The target is a CENP-V/GFA domain-containing protein.

Target sequence: MTFPIQGSCQCGQVTYKLLSEPLMVVACHCKECQKLSTSAFSITALVNADTVEFNGEMKEWIRVAESGNLNGAKFCPTCGNRIYHFNPAEPDKIKLKPSNLSDTGIIHPVAHVWVSEKQDWYVIPEGVAVYDKQP

Starting minibinder: NKAGRRIEDRAEFRAFARTYIDAMYDMFSDDPDLAKGETAREYLARNVDSFVHFVEAIANNKGYELTEDQKAEVARMIQ

None of these binders was made or tested; all structures and binding effects are predicted.

## Round 1

The binder changes are E38→V, Y43→F and N61→E. Loop residue E38 grazes target N69; on helix 2, Y43 hydrogen-bonds to target Q134 and N61 rests against target V110. On this prediction, binding would be about the same. F43 and E61 keep the packing, so the tyrosine's hydrogen bond looks dispensable. The starting design remains the parent.

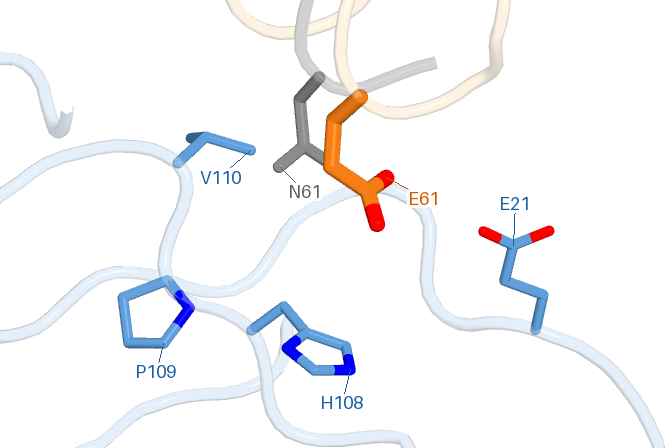
N61→E, with the old side chain gray, the new one orange, and target E21, H108, P109 and V110 blue. In every panel, a dashed line is a polar contact in that particular model; the description keeps to bonds found in a majority of the models.

## Round 2

S29→N and G37→I alter loop residues whose backbones hydrogen-bond to target N69 and S67, respectively. The predicted effect on binding is neutral, and the parent stays. N29 keeps its bond, while I37 leaves the target. New packing by binder F28 on target V26 and V113 may offset that loss.

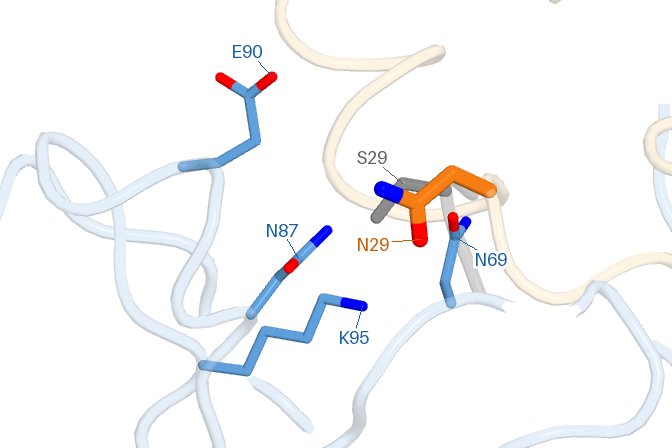
S29→N beside target N69, N87, E90 and K95.

## Round 3

F28→L replaces a helix 1 ring lying against target Q134 and P135. For this variant, predicted affinity falls relative to the parent. Leucine reaches only Q134, and binder M27 and D30 lose hydrogen bonds. The ring, which is retained, probably helps seat this whole stretch.

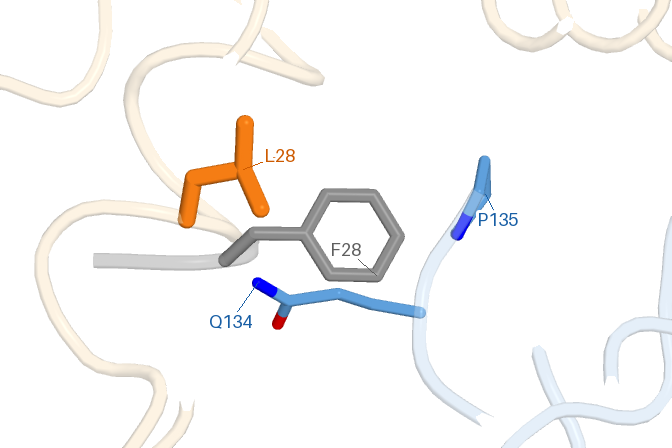
F28→L beside target Q134 and P135.

## Round 4

D26→A comes with N47→H. On helix 1, D26 touches target L46 and forms a salt bridge with target K93, near target E90; N47, on helix 2, skims target P135. On this prediction, the pair would make binding stronger, and it joins the parent. A26 keeps the packing and a backbone bond to target K95, while H47 remains peripheral. Relieving repulsion from E90 may outweigh the lost salt bridge, though neither change is tested alone.

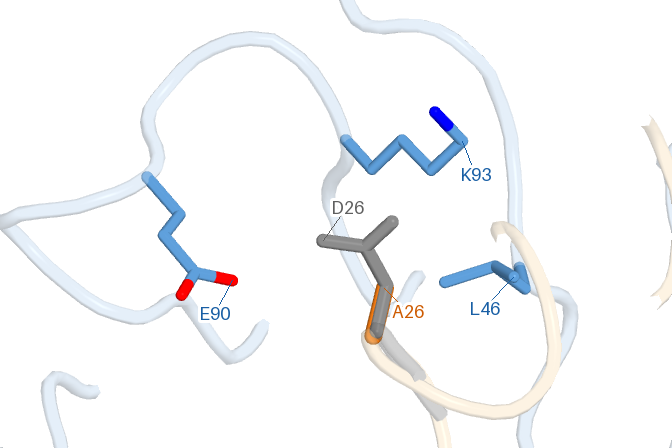
D26→A among target L46, E90 and K93.

## Round 5

Next come G37→A, E38→V and F54→V. G37 bonds to target S67, E38 brushes target N69, and F54, on helix 2, spans target M24, V110, A111, Y131 and P135. The computed effect on binding is unfavorable, so the parent stands. V54 reaches only Y131 and P135, and the S67 bond disappears. Either loss could contribute.

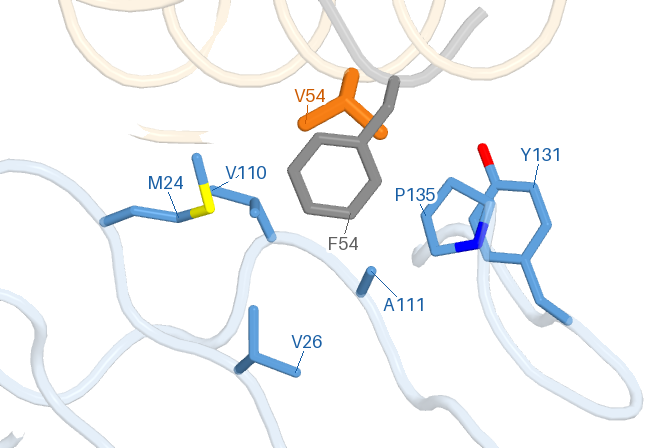
F54→V facing target M24, V26, V110, A111, Y131 and P135.

## Round 6

E38→H and A57→M alter marginal contacts: E38 with target N69, and A57, on helix 2, with target V110 and A129. Predicted affinity falls relative to the parent, and both are dropped. M57 now packs against those two residues, but H38 has no stable partner, and binder S29 and D31 lose hydrogen bonds. The disturbed loop may cost more than methionine adds.

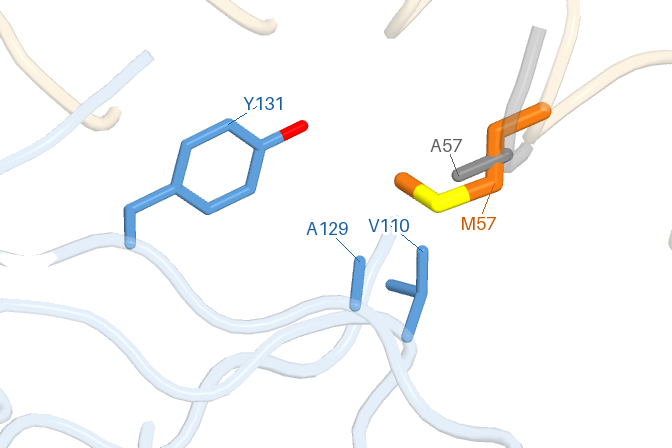
A57→M near target V110, A129 and Y131.

## Round 7

The binder takes M24→L, M27→Q and D31→Q. On helix 1, its M24 grazes the target's own M24, and M27 covers target M24, V26, T44 and L46; loop residue D31 contacts target W114 and Q134. On this prediction, binding would hardly differ, leaving the parent in place. Q27 gives up T44 and L46, and Q31 loses W114, but closer packing of L24 on target M24 may compensate.

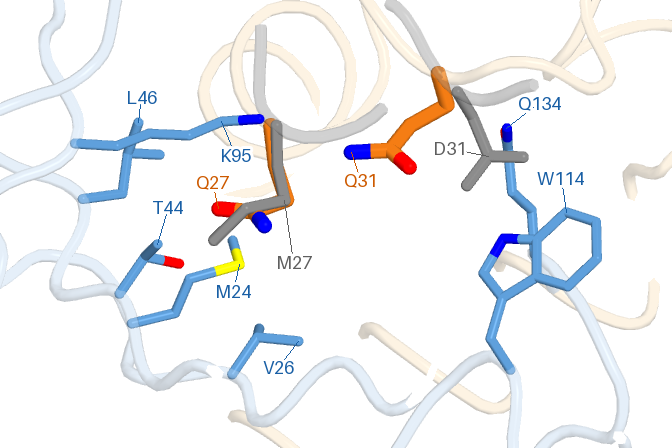
M27→Q and D31→Q with target M24, V26, T44, L46, W114 and Q134.

## Round 8

S29→A is paired with F51→Y. S29 bonds to target N69, and F51, on helix 2, sits against target P135. The modelled effect on binding is neutral, and neither is kept. Both contacts survive, presumably because the first uses the backbone and the second still has an aromatic ring.

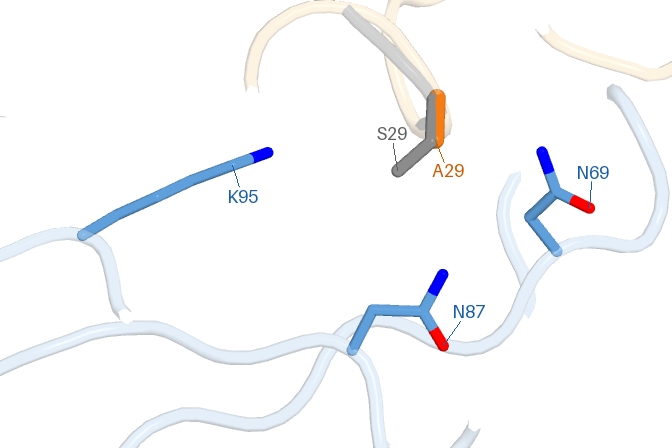
S29→A beside target N69, N87 and K95.

## Round 9

S50→G removes a helix 2 side chain that meets target P135. Predicted affinity rises, and this variant becomes the parent. Glycine only skims target Y131 and P135, but binder H47 gains a hydrogen bond to target Q134, F28 reaches target V113, and P32 reaches target C30. Glycine usually costs helix stability; here the extra room may let the surfaces settle together.

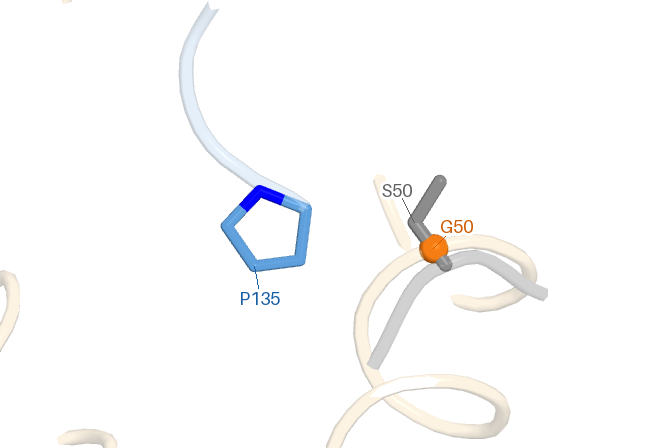
S50→G next to target P135.

## Round 10

This round combines A23→S, D30→S and Y43→F. A23, on helix 1, touches target L23; loop residue D30 bonds to target N71 and pairs with the charge of target K95; Y43 bonds to target Q134. On this prediction, binding would be much the same, so the parent stays. S23 makes only glancing contacts and F43 keeps its packing. S30 still touches N71 and hydrogen-bonds to K95, suggesting that a neutral polar group can serve.

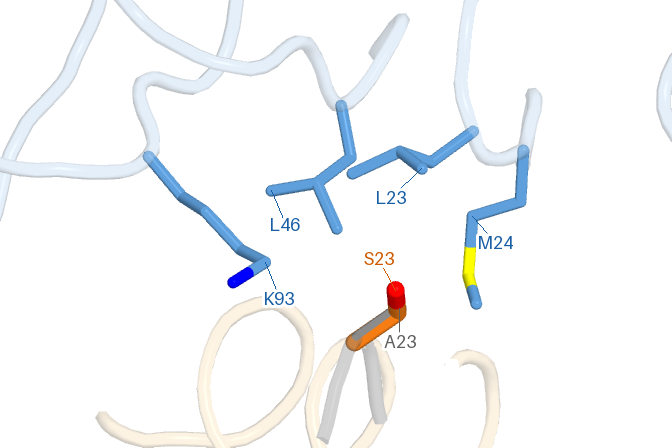
A23→S among target L23, M24, L46 and K93.

## Round 11

The changes are F28→Y, D30→P and F51→L. F28 contacts target V113 and P135, D30 holds target N71 and K95, and F51 meets target Q134 and P135. The predicted effect on binding is strongly unfavorable, and none is kept. Y28 keeps its partners and adds Q134, L51 loses Q134, and P30 loses both polar links. Backbone bonds from binder A26 and S29 also vanish. Proline may distort the loop, though its effect is not isolated.

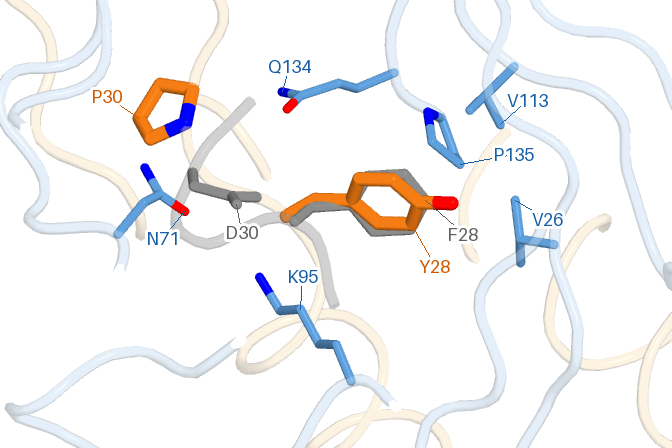
F28→Y and D30→P with target N71, K95, V113, Q134 and P135.

## Round 12

H47→Y, G50→V and F54→W all enlarge helix 2 residues. H47 bonds to target Q134, G50 lies near target Y131 and P135, and F54 fills the adjoining hydrophobic patch. Predicted affinity falls far below that of the parent, which is retained. V50 and W54 gain contacts, but Y47 loses the Q134 bond, and binder A26, F28 and D30 each lose an interaction. The combined bulk plausibly shifts the binder out of position.

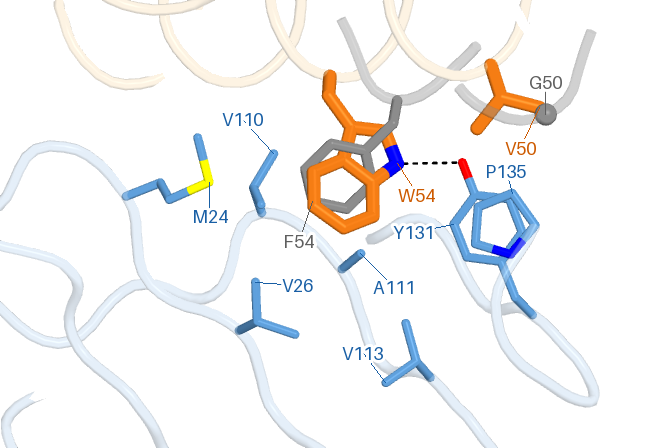
F54→W and G50→V against target M24, V26, V110, V113, Y131 and P135.

## Round 13

K36→Q neutralizes a loop residue that brushes target E66 and S67. On this prediction, it would make binding no different, and the parent stays. Glutamine is equally peripheral, so the charge probably contributes little.

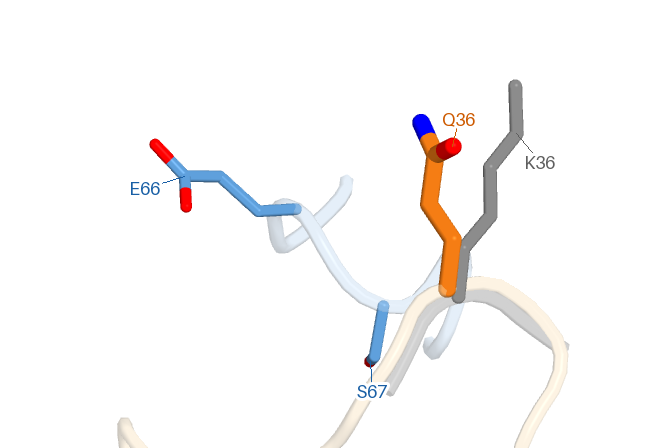
K36→Q near target E66 and S67.

## Round 14

G37→T, alone, replaces the glycine whose backbone pairs with that of target S67. The computed effect on binding is unfavorable, and glycine stays. Threonine loses the contact, as isoleucine and alanine did. The bond probably needs a backbone shape that suits glycine, although round 2 suggests its loss can be offset.

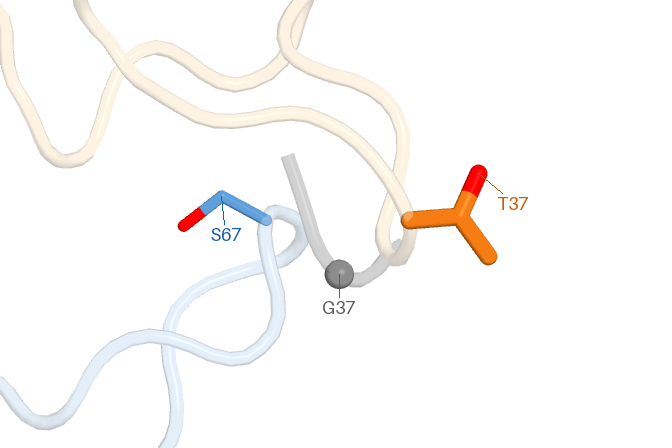
G37→T beside target S67.

## Round 15

A35→K, Y43→F and N61→Q arrive together. Loop residue A35 grazes target S67, Y43 bonds to target Q134, and N61 now only brushes target V110. Predicted affinity rises, and all three enter the parent. K35 remains peripheral, F43 keeps its packing, and Q61 rests on V110 while hydrogen-bonding to the backbone of target H108. Binder F54 also gains target V26. Glutamine's longer reach is an attractive explanation, but no variant isolates it.

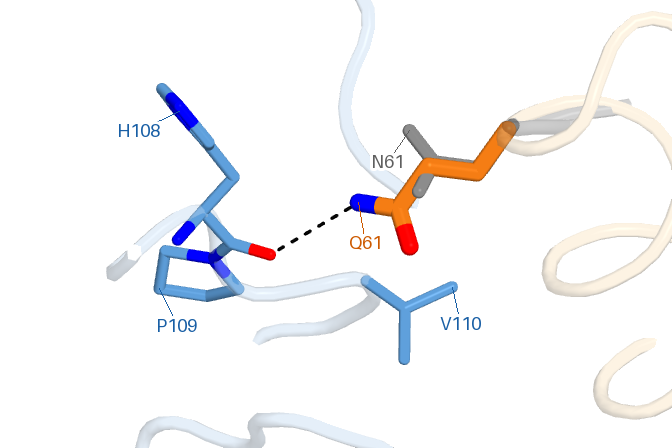
N61→Q beside target H108, P109 and V110.

## Round 16

D33→Y and I58→F introduce rings where loop residue D33 touches target W114 and I58, on helix 2, touches target V110. On this prediction, binding would be much weaker, so both are dropped. Y33 trades W114 for target Q134, and F58 adds target M24, while binder A23, M27 and D31 lose packing. Either ring may displace other parts of the interface.

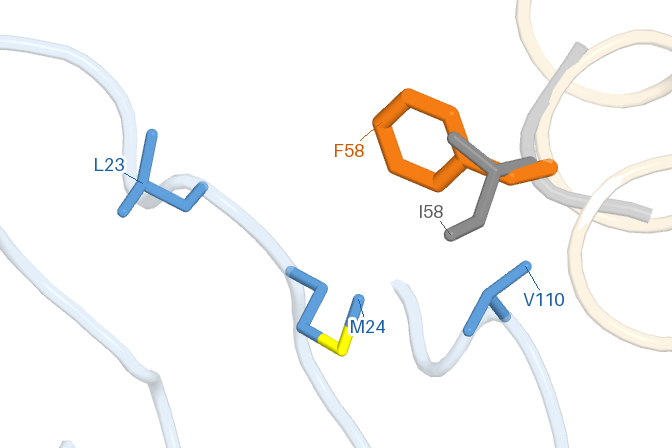
I58→F near target L23, M24 and V110.

## Round 17

S29→Y accompanies F54→V. S29 makes its backbone bond to target N69, while F54 covers the patch from target M24 and V26 across to P135. The predicted effect on binding is neutral, and the parent stands. V54 again reaches only target Y131 and P135, but Y29 packs against target N69 and N87 and bonds to the backbones of target L70 and F86. Those gains may balance the missing ring.

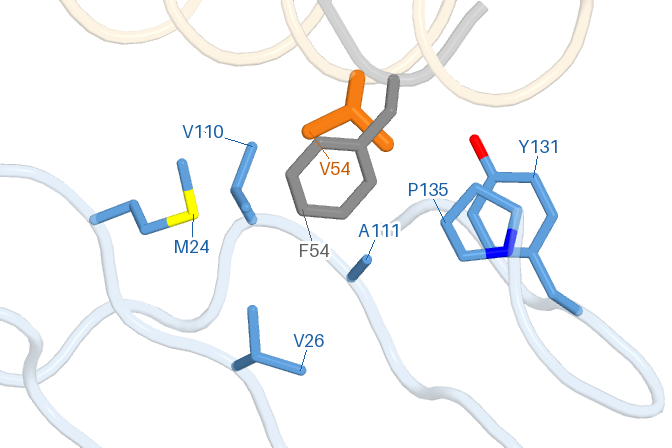
F54→V facing target M24, V26, V110, A111, Y131 and P135.

## What the predictions favor

The best design comes from round 15 and carries D26→A, A35→K, Y43→F, N47→H, S50→G and N61→Q. It ranks far above the start, with a confidently predicted interface.

Final sequence: NKAGRRIEDRAEFRAFARTYIDAMYAMFSDDPDLKKGETAREFLARHVDGFVHFVEAIANQKGYELTEDQKAEVARMIQ

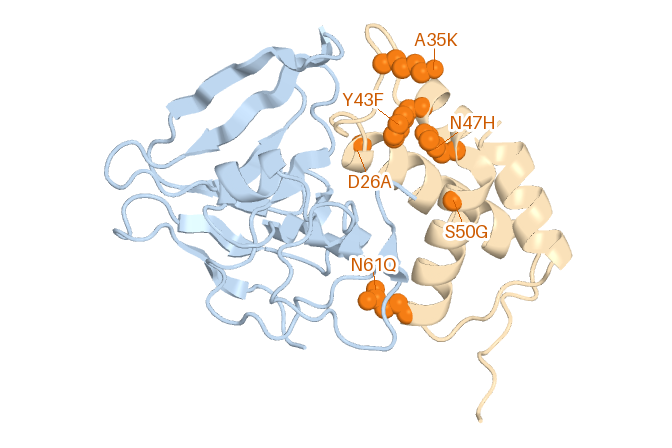
The final complex, with the target pale blue, the binder pale orange, and side chains that differ from the start as orange spheres.

The predictions favor a hydrophobic center, with binder M27 on the target's strands, phenylalanines at 28, 51 and 54 around target P135, and I58 against target V110. Leucine falls short at 28, whereas Q27 and V54 appear tolerable when other contacts grow. Small residues suit the flanks: glycine at binder position 50 and, probably, alanine at 26, near target E90.

In the binder's loop, they favor glycine at 37 for the bond to target S67, a small polar residue at 30 for target N71 and K95, and D31, P32 and D33 against target W114. On helix 2, H47 and Q61 supply hydrogen bonds to target Q134 and H108. Binder positions 29, 36 and 43 accept the substitutions tried.

They disfavor combinations that put proline at binder position 30 or extra bulk at 33, 50, 54, 57 or 58. These changes are never tested singly, but the variants repeatedly gain local contacts while losing established ones elsewhere.